A nanobody against a Cupriavidus transcriptional regulator

The starting design is a 122-residue nanobody, a single antibody domain, modelled against a transcriptional regulator from Cupriavidus. It sits against a patch of target helices and loops, mainly through its CDR1 and CDR3 loops. Structures and changes in binding all come from computer prediction, and none has been measured in the lab.

Target sequence (possibly one domain of the protein): MEDQTPAEEPGAEDMDPAVAGILQVLWTASQETDGKRWSLARISKRAGVQMSVLRRVLTQLEQLELAETTMDEEGRGTAHLTEEGEALCAELFDGQASQLTRH

Starting nanobody: QVQLQESGGGLVQAGGSLRLSCAASGRIFKNPVIGWFRQAPGKEREFVAAVHWSDGSTYNADSVKGRFTISRDNAKNTVSLQMNSLKPEDTAVYYCAALLMLDGTTFLIDYWGQGTQVTVSS

Here is the predicted structure of the unmutated complex.
């Protein structure tokens, strides 16, 4: 019986662009020195994804303990990478940081 | 930051058995898929077997079904591949890989071991 084993098609294993964009934005936010966490609205706009897509991806990242959603003092949702999420993003982006596009 | 170390390869006669082990260490992300791939000289790397860490479900390539059994040991962070009824066609470098998937279908990252040689003589 065939299933969804991840490496059965190794040469075509590119990350979903929406997921990559969200991770890149969360990684960028984690590198900021102002200490403020980014709102979901800011993340959505910067990643170029609809809020429904962002919320779905964040839920999945939380299930893997790679991100957390919190609230600011005004009750608006925010998100950030966990220590594990930072480690993942460092593996994904840090070695190519000079080649990544920033806008 | 995940490190994978294979062991158990070697030379065996056709019809024999080997057991490969893969030890995972370092920053192990939640709920990976861990499995085995192999590559014979001049051929593309092919899937052999995998196990979902979350529920222990397993999958085998058709070419090894009934002969190879993958198993996990959560306490030791290891995955083993029991290879029985080995054929010369099973000769290859066997790689352990750990794959992190979002929702079981969206790939995030993979980690690979250095490989262990399995040689099956006729």
């Amino acid at each position: 019986m065939e299933d969804q084993t991840p490496a059965e098609e190794p040469g075509a294993e590119d990350m979903d662009p929406a997921v990559a964009g969200i991770l890149q934005v969360l990684w960028t936010a984690s590198q900021e020195t102002d200490g403020k966490r980014w709102s979901l609205a800011r993340i959505s706009k910067r990643a170029g994804v609809q809020m429904s897509v962002l919320r779905r991806v964040l839920t999945q990242l939380e299930q893997l303990e790679l991100a957390e959603t919190t609230m600011d003092e005004e009750g608006r949702g925010t998100a950030h990478l966990t220590e594990e999420g930072e480690a993942l993003c460092a593996e994904l982006f840090d070695g190519q940081a000079s080649q990544l596009t920033r806008h | 930051q995940v490190q994978l170390q294979e062991s158990g390869g070697g030379l065996v006669q056709a019809g024999g058995s080997l057991r490969l082990s893969c030890a995972a260490s370092g920053r192990i992300f939640k709920n990976p898929v861990i499995g085995w791939f192999r590559q014979a000289p001049g051929k593309e790397r092919e899937f052999v077997a995998a196990v979902h860490w979350s529920d222990g479900s397993t999958y085998n390539a058709d070419s090894v079904k009934g002969r190879f059994t993958i198993s996990r040991d959560n306490a030791k962070n290891t995955v083993s591949l029991q290879m029985n009824s080995l054929k010369p066609e099973d000769t290859a470098v066997y790689y352990c890989a750990a794959l992190l998937m979002l929702d079981g279908t969206t790939f995030l990252i993979d980690y690979w071991g250095q490989g262990t040689q399995v040689t099956v003589s006729s």

Numbering runs sequentially along each chain and follows no antibody scheme. In CDR1, Arg27 and Lys30 form salt bridges with the target's Glu84 and Glu65, while Phe29 rests against its Leu66, Ala87 and Leu88. In CDR3, Leu102 lies against target Val19, Gln60 and Leu61, Ile109 against Leu88 and Leu92, and Tyr111 against Glu91. Each variant is made from the running best and compared with it, and every swap is in the binder.

Y111K gives a poorer predicted binder. The tyrosine lies against target Glu91, and lysine could in principle pair with that acid, yet the variant cannot be placed on the target with confidence. A complementary charge may be no substitute for the ring's broad surface.

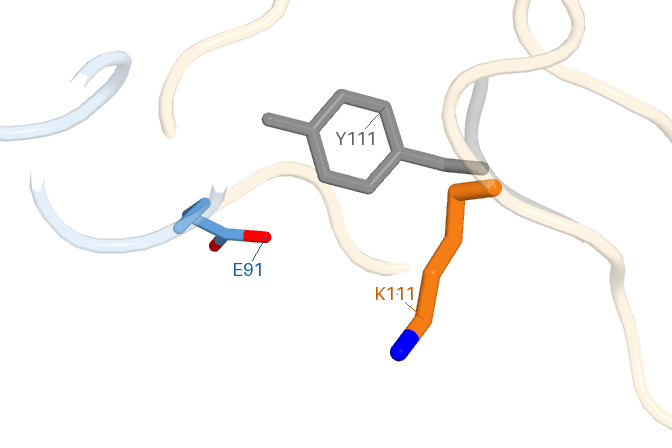
Y111K near target Glu91, overlaid on the earlier pose, with the old side chain gray, the new one orange and target residues blue. These views use one predicted model apiece and draw its polar contacts as dashes; only those that persist from model to model count as bonds in the text.

K30Y is a poorer predicted binder than the starting design. Lys30 touches target Leu64 and forms a salt bridge with Glu65, whereas tyrosine yields no reliable binding arrangement. A rigid, bulky ring may fit badly where a flexible chain lay.

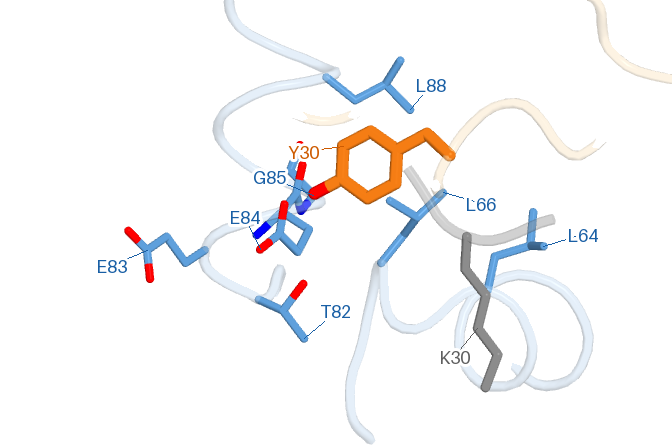
K30Y overlaid on the earlier pose, with target residues including Leu64, Leu66, Glu84 and Leu88.

P32A/I109L/D110R makes a better predicted binder and becomes the running best. In CDR3, Asp110 had no lasting contact, but arginine forms a salt bridge with target Asp14. Leu109 meets target Leu88 and Leu92 as isoleucine did, and position 32 stays off the target. The nanobody also repositions, and its Asn31 gains a hydrogen bond to the backbone of target Leu64. Charge reversal beside an acidic stretch is a plausible cause, though the three swaps cannot be separated.

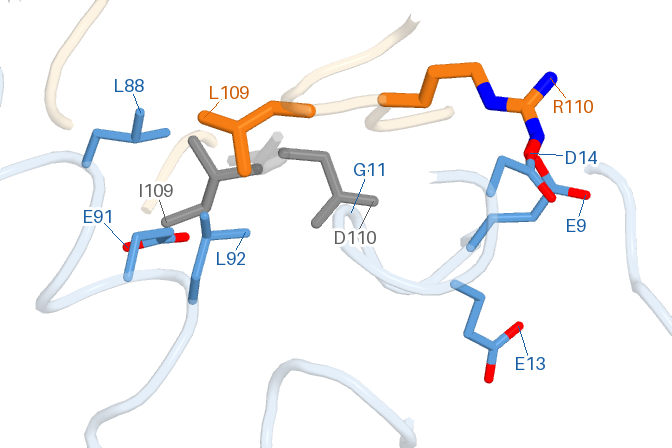
I109L and D110R with target residues including Glu9, Asp14, Leu88 and Leu92.

With S54R, the design is a better predicted binder, and the swap is carried forward. Ser54 in CDR2 makes no consistent contact, while the longer, positive arginine reaches target Glu65 and forms a salt bridge. This ion pair probably explains the gain, although the binder's Lys30 and Arg110 also pick up contacts with target Glu84 and Glu9, respectively.

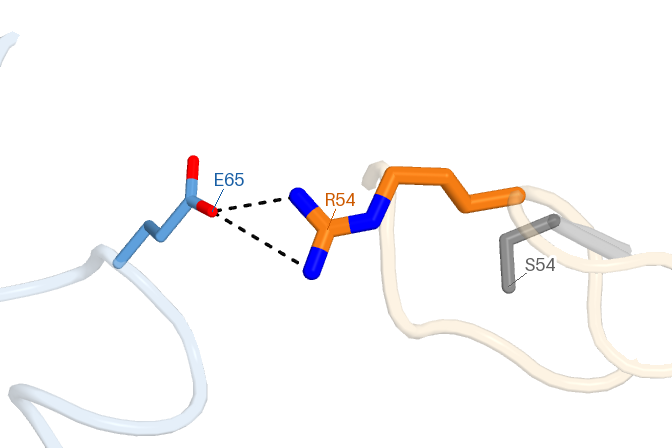
S54R beside target Glu65.

R27Q/R54H/F107L produces a far poorer predicted binder. It removes the arginines that pair with target Glu84 and Glu65 and shrinks a CDR3 side chain that only grazes target Met15. The modelled complex becomes uncertain. Glutamine is neutral and histidine mostly so, making lost charge a likely contributor.

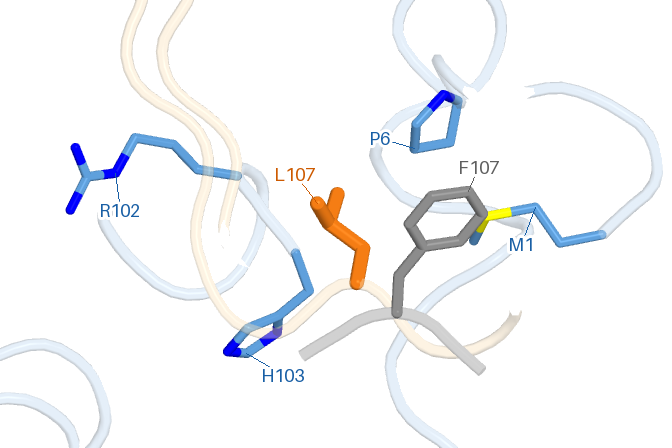
F107L with the target's Met1, Pro6, Arg102 and His103.

R54Y/L102V/Y111G is a far poorer predicted binder, with no dependable placement. Tyrosine cannot supply the salt bridge to target Glu65, valine has less reach than leucine toward Val19, Gln60 and Leu61, and glycine removes the side chain now hydrogen bonded to Glu91. Any or all could matter.

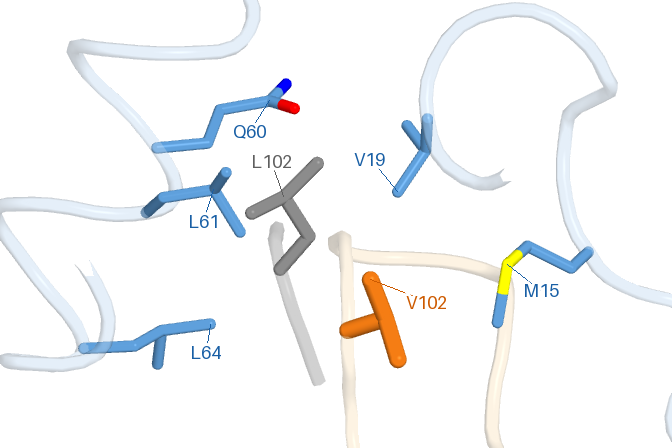
L102V with target Met15, Val19, Gln60, Leu61 and Leu64.

G104P yields a better predicted binder and joins the running best. Neither residue holds a contact with the target, and the binder's Arg110 even loses touch with target Glu9, so contacts do not explain the gain. Proline restricts the backbone and may steady CDR3 in a useful shape.

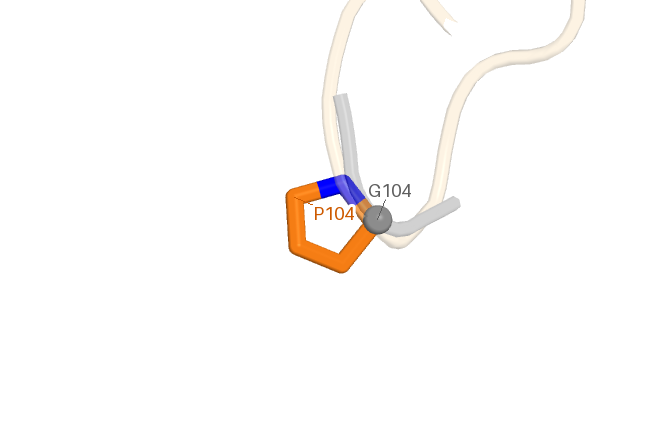
G104P, with no target residue close enough to be drawn.

V33S leaves predicted binding about the same and is not kept. Neither valine nor serine at this CDR1 position engages the target, which may be why a change of polarity matters so little.

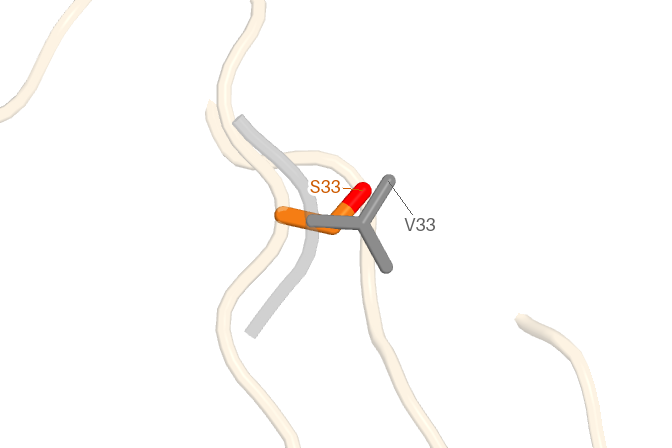
V33S, with no target residue near enough to show.

K30S is about as good a predicted binder as the running best, which keeps its lysine. Serine gives up the salt bridge with target Glu65, but retains a backbone hydrogen bond with Glu84 and adds another hydrogen bond to that residue. The new bond may compensate, as may the binder's Arg54, already paired with Glu65. Taken with K30Y, this suggests that fit matters more than charge here, though the two swaps have different backgrounds.

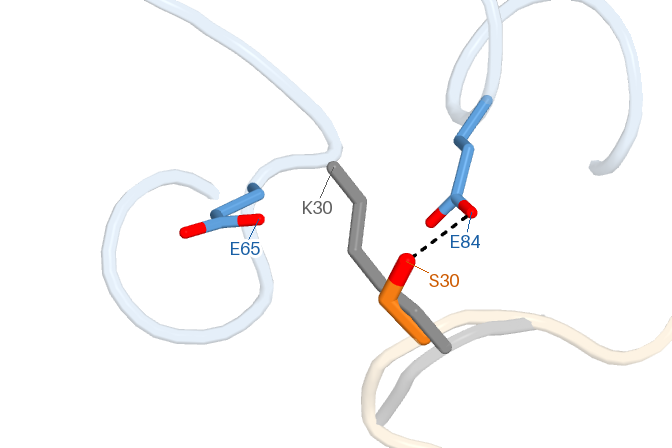
K30S with target Glu65 and Glu84.

Y111W results in a poorer predicted binder. Like tyrosine, tryptophan touches target Pro10 and hydrogen bonds to Glu91, and it also rests against that glutamate. The contacts do not account for the decline, a reminder that more touching need not mean a better fit.

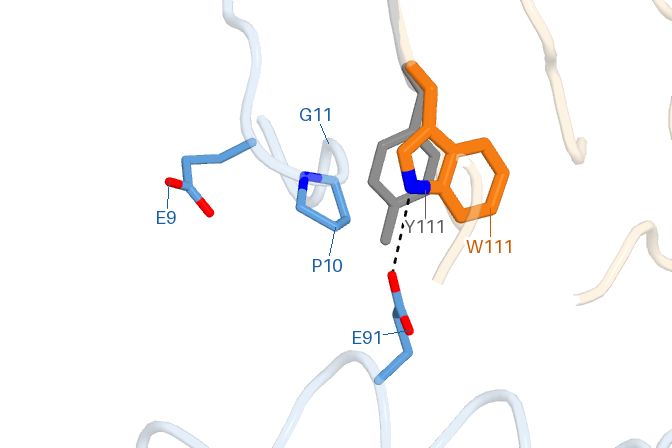
Y111W with target Glu9, Pro10, Gly11 and Glu91.

T106R/F107W/Y111H is a better predicted binder, and all three CDR3 swaps enter the running best. Thr106 only brushed target Asp16 and Val19, whereas arginine lies against both, forms a salt bridge with Asp16 and hydrogen bonds to Gln60. Where Phe107 skimmed target Met15, the wider tryptophan covers Pro10, Asp14 and Met15. His111 gives up tyrosine's contact with Pro10 but hydrogen bonds to both Glu9 and Glu91. Each suits the local chemistry, so none can be credited alone.

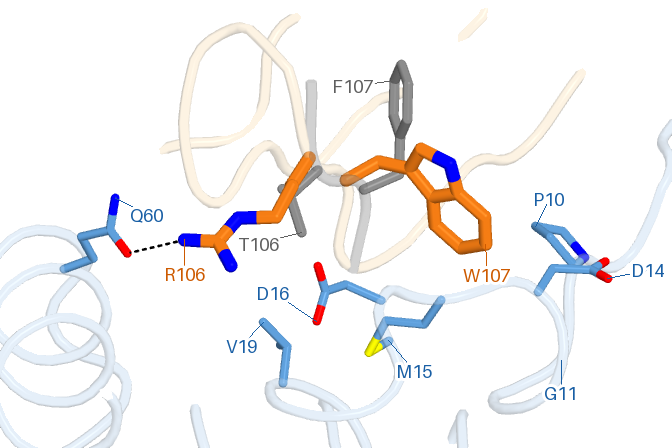
T106R and F107W with target residues including Pro10, Asp14, Met15, Asp16, Val19 and Gln60.

N31Q/R54I/D103S gives a far poorer predicted binder. Gln31 still touches target Leu64 but lacks asparagine's hydrogen bond to its backbone. Ile54 loses the salt bridge with Glu65, and Ser103 loses aspartate's hydrogen bond to Gln60. The nanobody settles differently, and its Leu102 leaves target Leu61. The polar links may work together to hold it in place.

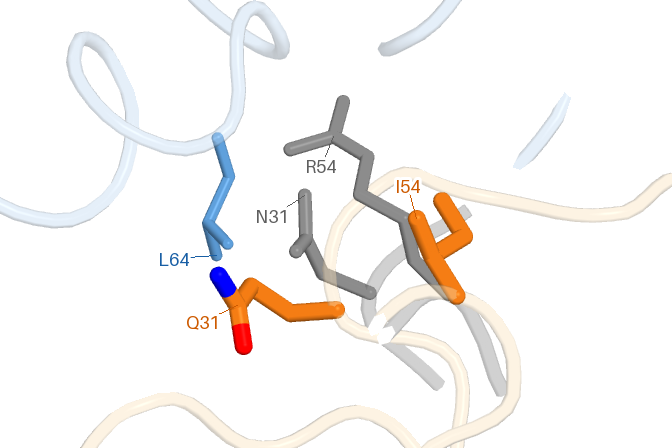
N31Q and R54I with target Leu64, the old binder overlaid on the new pose.

F29Y/R54G/D103E makes a poorer predicted binder. Tyr29 keeps the ring's contacts and adds hydrogen bonds to target Glu91 and the backbone of Ala87 and Leu88, while Glu103 preserves the bond to Gln60. However, Gly54 cannot reach Glu65, and the binder's Arg106 no longer lies against target Asp16 and Val19. These losses may outweigh the added bonds.

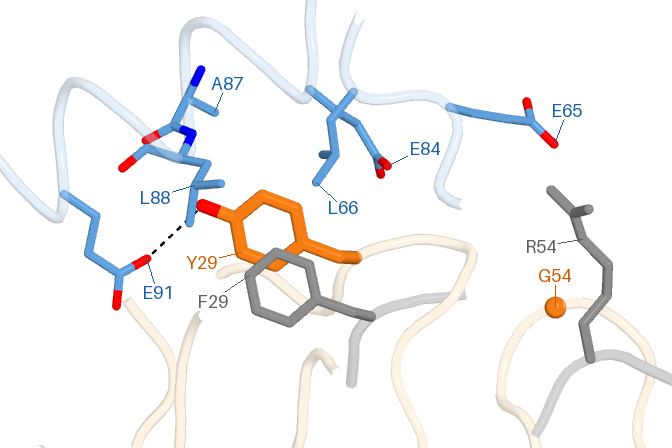
F29Y and R54G with target residues including Glu65, Ala87, Leu88 and Glu91.

With R54G/L100H/R110K, the design is a far poorer predicted binder and its position on the target is unresolved. The bridge to target Glu65 is removed, a polar ring replaces the leucine now against Leu88, and lysine replaces the arginine now against Pro10. The drop exceeds that of the other R54G variant, hinting that the CDR3 swaps contribute.

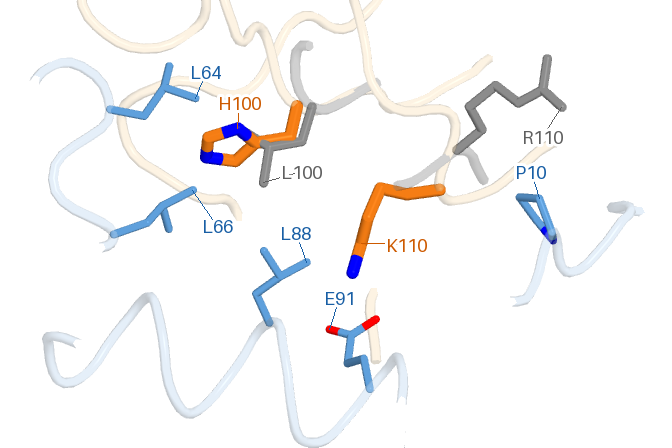
R110K and L100H overlaid on the earlier pose, with target Pro10, Leu64, Leu66, Leu88 and Glu91.

N31W alone produces a far poorer predicted binder. Asn31 sits against target Leu64 and hydrogen bonds to its backbone, while tryptophan leaves no convincing complex. Since the longer glutamine also lost that bond, the site seems to suit a short polar side chain.

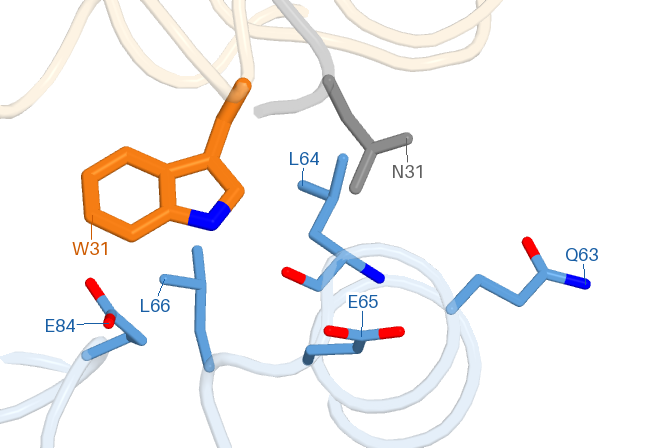
N31W with target Gln63, Leu64, Glu65, Leu66 and Glu84.

R27G is a far poorer predicted binder, for which no trustworthy arrangement emerges. Glycine removes both the salt bridge with target Glu84 and the contact with Ala87, and it may also loosen CDR1.

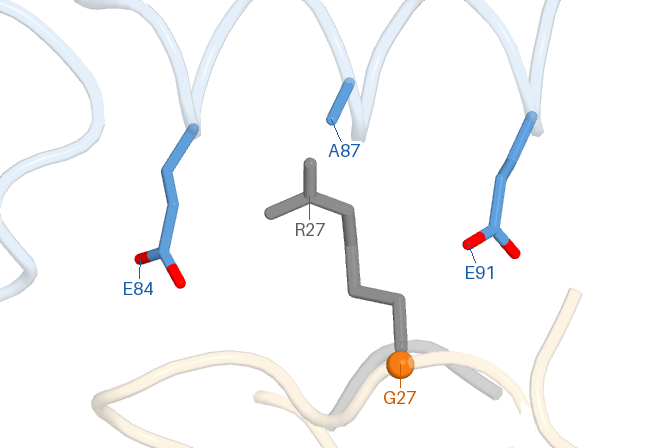
R27G overlaid on the earlier pose, with target Glu84, Ala87 and Glu91.

L108Y yields a far poorer predicted binder. Leu108 in CDR3 rests against target Leu88, and with tyrosine the nanobody has no clear seat. This hydrophobic spot probably cannot accommodate a longer ring with a polar tip.

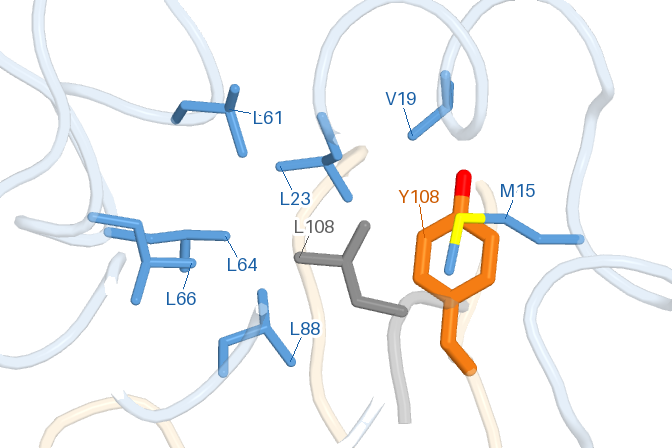
L108Y overlaid on the earlier pose, with target residues including Val19, Leu23, Leu61, Leu64 and Leu88.

R27W gives a far poorer predicted binder. Tryptophan still touches target Glu84 and Ala87 but cannot form the salt bridge, and the nanobody moves, with its Arg106 leaving target Val19. Alongside the glycine and glutamine variants, this suggests that position 27 needs arginine's charge and that bulk cannot replace it.

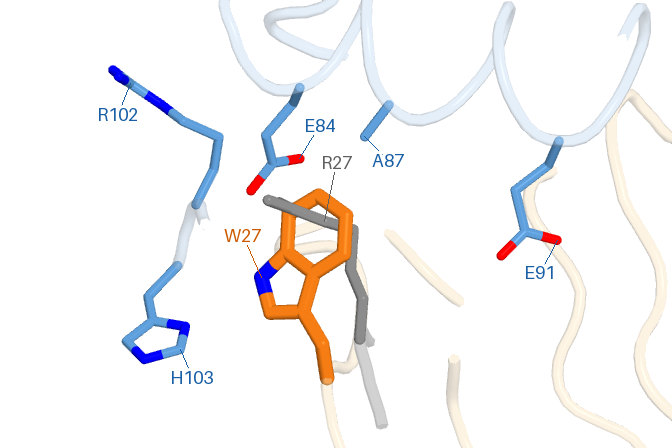
R27W with the target's Glu84, Ala87, Glu91, Arg102 and His103.

F29L/L102T/L108Y is a far poorer predicted binder and cannot be positioned reliably. It shrinks the side chain against target Glu84, Ala87 and Leu88, puts a short polar residue where leucine met Val19, Gln60 and Leu61, and repeats L108Y. That swap is very damaging on its own, so little can be learned about the other two.

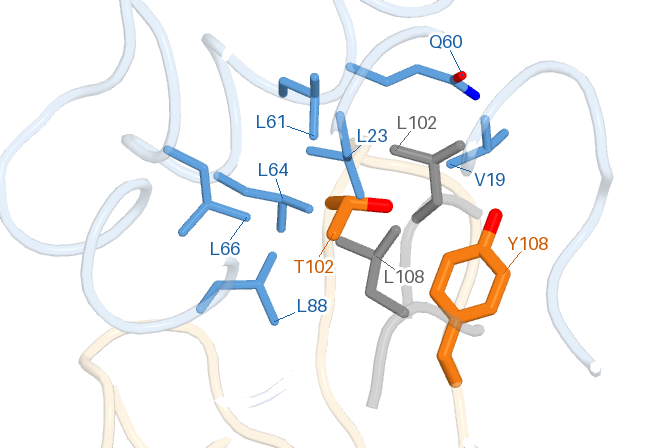
L102T and L108Y overlaid on the earlier pose, with target residues including Val19, Gln60, Leu61 and Leu88.

The best design overall carries P32A/S54R/G104P/T106R/F107W/I109L/D110R/Y111H. It is a far better predicted binder than the starting design, and its interface is modelled with confidence.

Final nanobody: QVQLQESGGGLVQAGGSLRLSCAASGRIFKNAVIGWFRQAPGKEREFVAAVHWRDGSTYNADSVKGRFTISRDNAKNTVSLQMNSLKPEDTAVYYCAALLMLDPTRWLLRHWGQGTQVTVSS

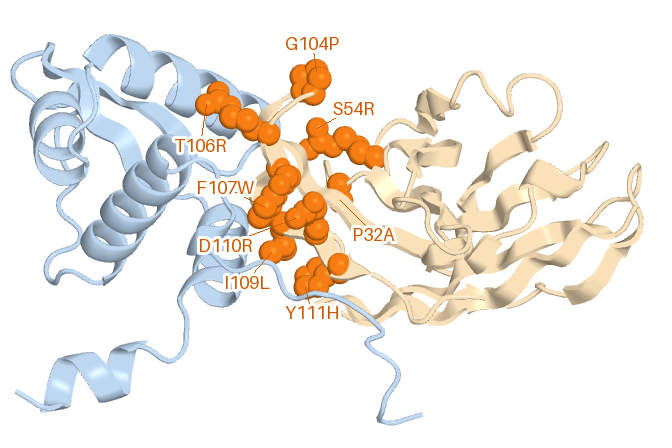
The final complex, with the target pale blue, the binder pale orange and side chains that differ from the start as orange spheres.

Against this target, the predictions favor positive side chains that reach its acids, arranged around a close-fitting hydrophobic center. Single swaps support the binder's Arg27 against target Glu84 and Arg54 against Glu65. Arg106 against target Asp16 fits the pattern, though it arrives with other swaps. At the center, the binder's Phe29, Leu100, Leu108 and Leu109 gather around target Leu88, while Leu102 covers Val19 and Leu61. Of these, only Leu108 is tested alone.

The predictions also favor a short hydrogen-bonding asparagine at binder position 31 and proline at 104. As part of combined changes, they favor Trp107 and Arg110 over the target's loop around Pro10, and His111 between target Glu9 and Glu91. Positions 30 and 33 tolerate serine. They weigh against removing the charge at 27 or 54, against large rings at 30, 31 or 108, and against lysine or tryptophan at 111.